Designing a Minibinder for an AIG2-like Domain Protein

The target is a gamma-glutamylcyclotransferase AIG2-like domain-containing protein from Gammaproteobacteria.

Target sequence: MSELLYAAYGSNLHPYRLCARVPTANLIGISHIDGYGLRFNKRGKDGSAKCSIEVAAEKTCVAVYSINTDDTAVLDLIEGLGRGYHRAIVEVSNVGPCWTYIATPEAVDNTLIPFSWYKRLVMLGCEYHDFPVAYVDAIRAIADVNDPVIDRHTVNLELVGRLEQVMHKGDFIDR

Starting binder: MSEELKKRVEELFELALELLKERGYTLEDFKSVRVYPSPSGLAAFKFEKKDGSSIFIIVRPNGEATFFYDA

Predicted structure:
Amino acid sequence: MSELLYAAYGSNLHPYRLCARVPTANLIGISHIDGYGLRFNKRGKDGSAKCSIEVAAEKTCVAVYSINTDDTAVLDLIEGLGRGYHRAIVEVSNVGPCWTYIATPEAVDNTLIPFSWYKRLVMLGCEYHDFPVAYVDAIRAIADVNDPVIDRHTVNLELVGRLEQVMHKGDFIDR
Amino acid sequence: MSEELKKRVEELFELALELLKERGYTLEDFKSVRVYPSPSGLAAFKFEKKDGSSIFIIVRPNGEATFFYDA
């Protein structure tokens, strides 16, 4: 069996969320991608903005995971391959080429804003990995709105709460 | 598909239905359900709503299940 390196920059940053859905994922380390900036501008199926990266004079912080190729199809599914994202190879500093997911040009919409629960998932992942405070503060400053679909808002806030309980490396069983 | 694999997928699907019901859904809320078994032993279930959006449930070999919305 073979493994690929996957660079996470958005809602898959937190290992308890990623590993619950991709059980062969193992955290390799933390780094960045030079020449890319984090954006909340991929049109989500729910009408809100989701994360992407785009070429800019910036750095995007990432967590790098090894994933057994047996599970890459599941990751493709959860990451929305063919639903506004395409897989790409990016050069991760001190690691080398990693695959990641970037919004397709037709899925980019700079007029959208993220739901508050989604932005919080991204921030929790950044905080879990101890990304620079200024990086997290820039994300915190991005406007957000509460999800108007109450059931979806509630379910995702429950997830946020569970991840908040595992900001230390430890035992957490997500349901 | 082997009989063992079919039985395993059926067991995982029953767990997915339990979580779906806990979240206030029934199968009638969806126009389709697709299964994505993995060689690692988990299965992902895609429940497509009538509006075209989906919810997903991943059931791991140990029986733990994770609910999430489409990206």

All structures and binding effects here are computed predictions, and none was measured experimentally.

What does R23Y+A71E do to the starting binder? R23 lies in the first helix and A71 ends the chain, but neither has reliable contacts because the binder cannot be confidently placed on the target.

Prediction: The modelled interface improves greatly, and this design becomes the parent for further mutations. Y23 rests against target V155. E71 forms a salt bridge with target R17, makes a backbone-to-backbone hydrogen bond with K45, and packs against K50 and W117. An acid plausibly suits these basic surroundings, though the two mutations' contributions cannot be separated.

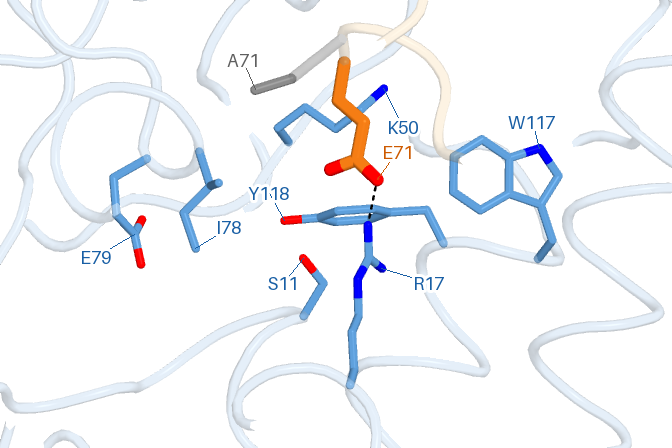
A71E near target R17, K50 and W117, with the old side chain gray, the new one orange and target residues blue. Here and below, any dashes link polar atoms that lie close in one sampled model; the description keeps to bonds found in a majority of the models.

In the binder's second strand, L42 lies against target P23 and V74. How does L42F fare?

Prediction: Affinity is predicted to be higher, so F42 is carried forward. The ring keeps both contacts and adds target D71, while binder I58 now reaches P23. Broader nonpolar packing probably outweighs what is lost: hydrogen bonds from binder S38 and S40, and binder D70's contact with target K45.

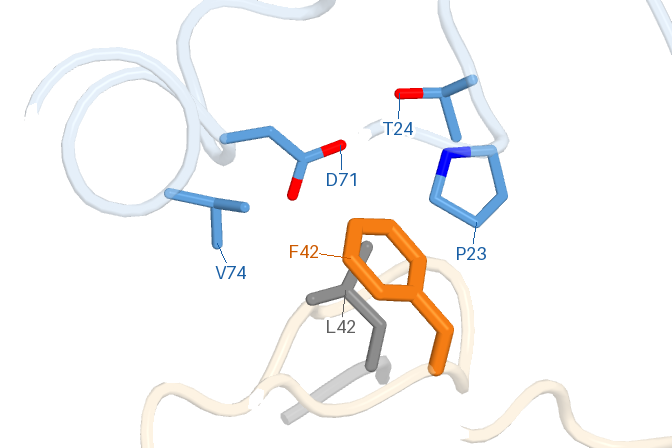
L42F beside target P23, D71 and V74.

The parent's F42 touches target P23, D71 and V74. What happens with the larger ring of F42W?

Prediction: The modelled interface deteriorates, and F42 stays. Tryptophan keeps the same partners and even hydrogen-bonds to target D71. The contacts do not explain the decline, although the bulkier ring may fit less comfortably.

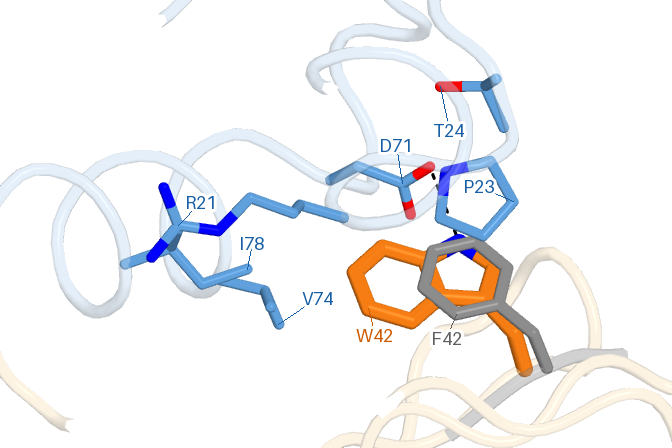
F42W with target P23, D71, V74 and I78.

Binder V9, in the first helix, has no lasting target contact, while S38, in the first strand, hydrogen-bonds to target D71. What comes of V9S+S38T?

Prediction: Predicted affinity is essentially unchanged, and the parent is kept. S9 still has no stable partner, and T38 only grazes target D71 and V74. Binder S40 picks up a hydrogen bond to D71, perhaps making up for the lost one.

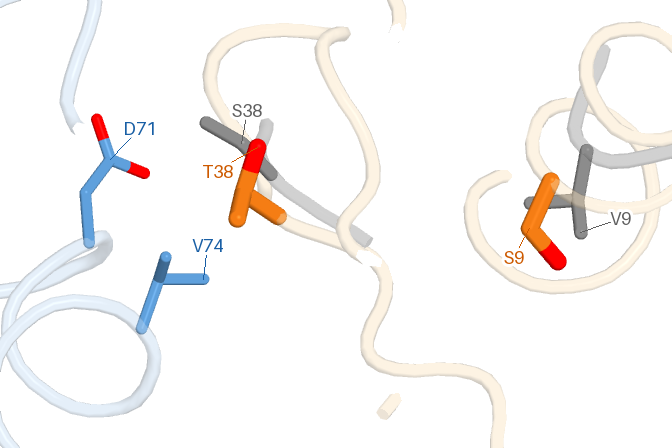
The V9S+S38T design near target D71 and V74.

Near the binder's C-terminus, D70 forms a salt bridge with target R83. How does the interface respond to D70S?

Prediction: It deteriorates sharply in the model, so the binder keeps D70. Serine is short and neutral, and hardly reaches R83. This single mutation suggests that the charge pair is an important anchor.

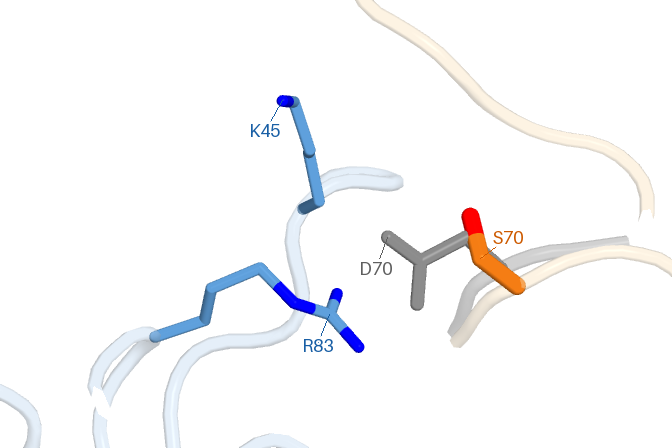
D70S with target K45 and R83.

F68, in the binder's fourth strand, packs against target R21 and I78. E71 pairs with target R17 and R21, bonds to the K45 backbone, and touches K50 and W117. Where does F68M+E71D lead?

Prediction: Predicted affinity is much lower, and neither mutation is kept. M68 holds on to R21 but loses I78, and the binder's new D71 retains only the K50 contact. Removing a ring and shortening the acid may together loosen this end of the binder, but this design alone cannot apportion the loss.

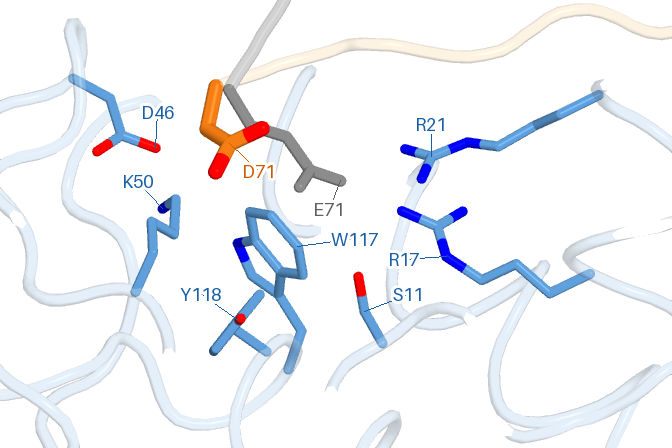
E71D, from the F68M+E71D design, near target R17, R21, K50 and W117.

E64, also in the fourth strand, sits close to the like-charged target D174. What is the effect of reversing its charge with E64K?

Prediction: The modelled interface is about as good as before, and E64 remains. Lysine removes the pairing of like charges but merely brushes target R175. The original repulsion probably costs little.

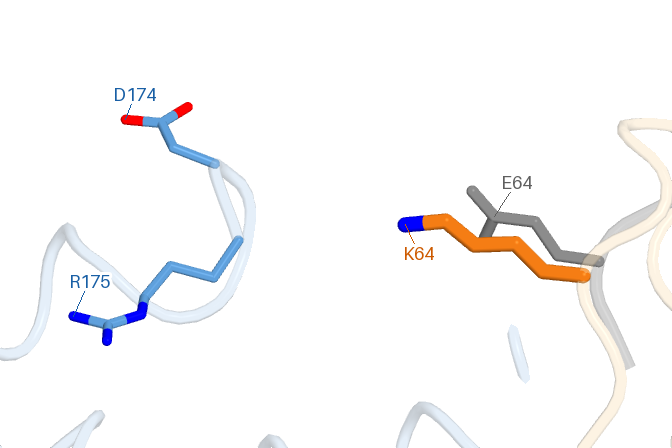
E64K beside target D174 and R175.

What about E71D by itself? The parent's glutamate links to target R17, R21 and the K45 backbone, and lies against K50 and W117.

Prediction: Predicted affinity is lower, leaving E71 in place. Aspartate preserves the salt bridges and backbone bond but no longer packs against K50 or W117. Length therefore seems to matter as well as charge, and W117 is lost in both aspartate designs. The steeper fall with F68M+E71D suggests that F68 contributes too.

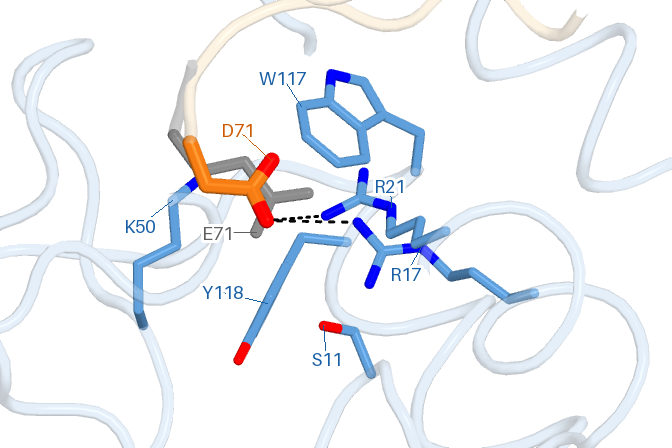
E71D with target R17, R21, K50 and W117.

In the binder's third strand, R60 hydrogen-bonds to the backbone of target C19 and leans on P23. Does R60K make a difference?

Prediction: There is no appreciable change in predicted affinity, so the parent stands. Lysine keeps the P23 contact without the hydrogen bond, which implies that this bond adds little.

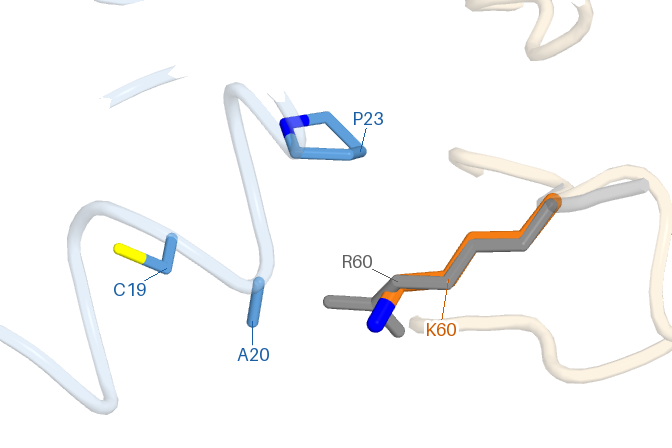
R60K near target C19, A20 and P23.

Binder F42 spans target P23, D71 and V74. How does the smaller, branched side chain of F42V compare?

Prediction: Affinity is computed to be lower, and F42 is retained. Valine reaches only P23, and binder I58 and E71 lose their links to target P23 and R21, respectively. Binder S38 and S40 gain hydrogen bonds and F56 meets target R83, but these apparently cannot replace the ring's coverage.

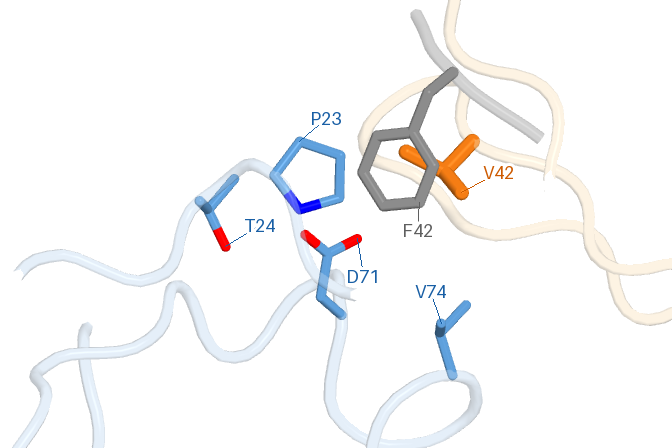
F42V with target P23, D71 and V74.

While F42 covers target P23, D71 and V74, the binder's third-strand I58 touches target R21 and P23. What follows from F42Q+I58M?

Prediction: The modelled interface deteriorates markedly, and both mutations are dropped. Q42 keeps P23 and hydrogen-bonds to target D71, as does binder S40, but the glutamine misses V74. M58 keeps R21 and trades P23 for V74. Poorer nonpolar packing is a plausible cause, though neither mutation can be singled out.

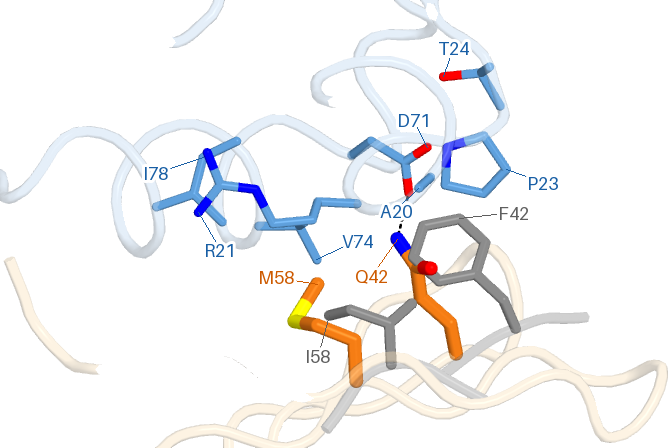
F42Q+I58M among target R21, P23, D71 and V74.

Binder R60 contacts target P23 and the C19 backbone. What does an opposite charge, R60E, do here?

Prediction: Predicted affinity holds roughly level, and R60 stays. Glutamate still rests on P23 and loses the C19 bond, while binder E71 gains a hydrogen bond to target S11. Since arginine, lysine and glutamate perform alike, charge appears to matter little here.

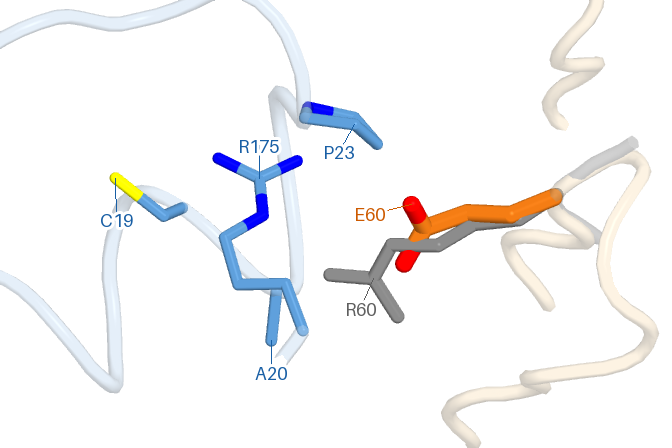
R60E near target C19, P23 and R175.

How does F42H, which brings a smaller, polar ring, compare with the phenylalanine lying across target P23, D71 and V74?

Prediction: The modelled interface deteriorates, so the parent is unchanged. Histidine touches P23 and hydrogen-bonds to target D71 but loses V74, and binder E71 loses its bridge to target R21. New contacts from binder S40 to target D70, and from binder D70 to target K45, do not compensate. As with tryptophan, bonding to D71 seems no substitute for a well-fitting nonpolar ring.

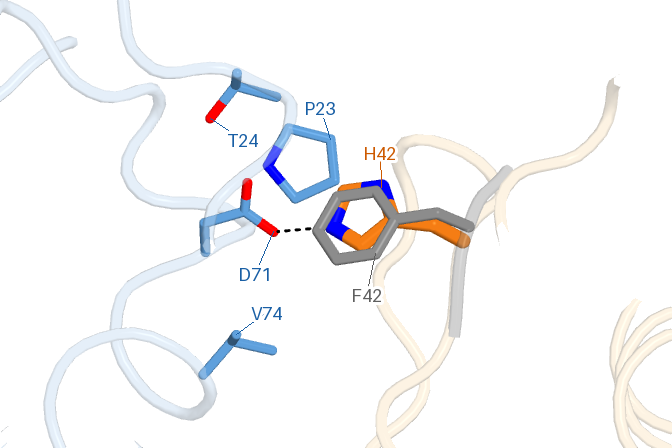
F42H beside target P23, D71 and V74.

Y36, in the binder's first strand, packs against target L77. What does removing its hydroxyl with Y36F do?

Prediction: Predicted affinity is much the same, and Y36 is kept. Phenylalanine meets L77 too, suggesting that the hydroxyl is dispensable.

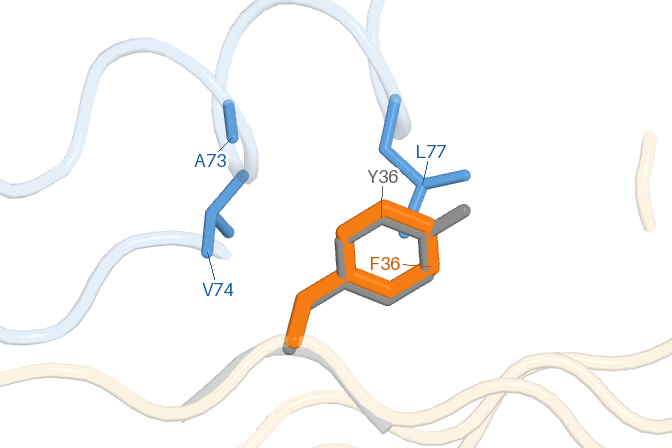
Y36F with target A73, V74 and L77.

Binder I58 sits against target R21 and P23. What results from placing an aromatic ring there with I58Y?

Prediction: Predicted affinity is higher, and Y58 is adopted. The tyrosine packs against target R21 and I78. Nearby, binder F42 gains target V22, P61 meets P23, and R60 bonds to the backbone of D174. Binder F68 gives up I78 and E71 loses its R21 bridge, but the ring probably fills the space between R21 and I78 well enough to offset both.

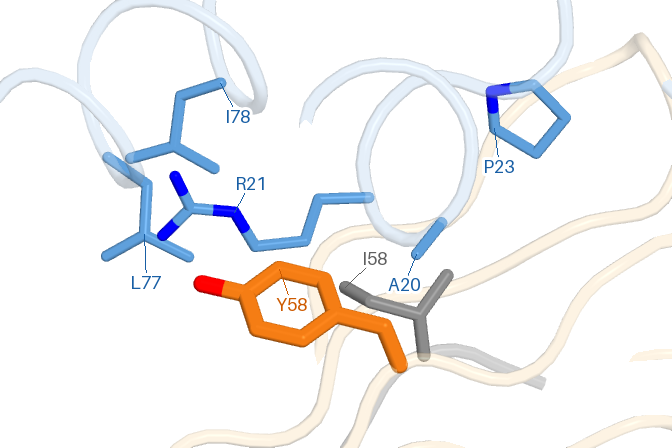
I58Y among target R21, P23, L77 and I78.

The best design overall is R23Y+L42F+I58Y+A71E. Its interface is confidently modelled, and its predicted affinity is far higher than that of the starting binder.

Final binder: MSEELKKRVEELFELALELLKEYGYTLEDFKSVRVYPSPSGFAAFKFEKKDGSSIFIYVRPNGEATFFYDE

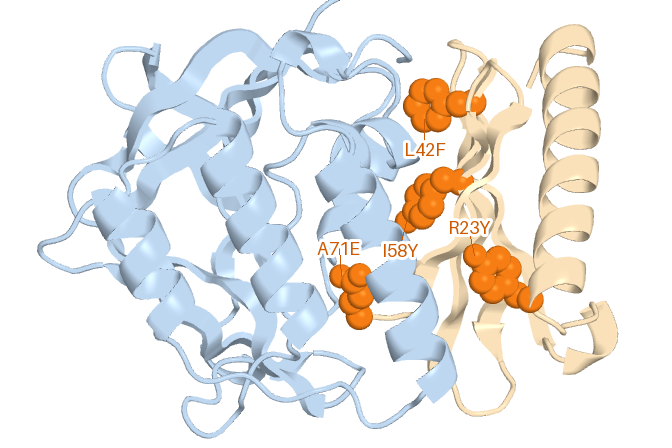
The whole final complex, with the target pale blue, the binder pale orange and side chains that differ from the start as orange spheres.

For this target, the predictions favor aromatic packing combined with an acidic C-terminus. Binder position 42 does best with phenylalanine over target V22, P23, D71 and V74, and position 58 with tyrosine against target R21 and I78. F68 is probably worth preserving, and Y23 touches target V155, though neither position was changed alone. In the tail, the models favor aspartate at 70 to pair with target R83, and glutamate at 71 to pair with R17 while reaching K50 and W117.

Binder positions 9, 36, 38, 60 and 64 appear tolerant of the mutations tried. The predictions argue against smaller, bulkier or more polar replacements for F42, even when they add a hydrogen bond, and against neutralizing the binder's D70 or shortening its E71.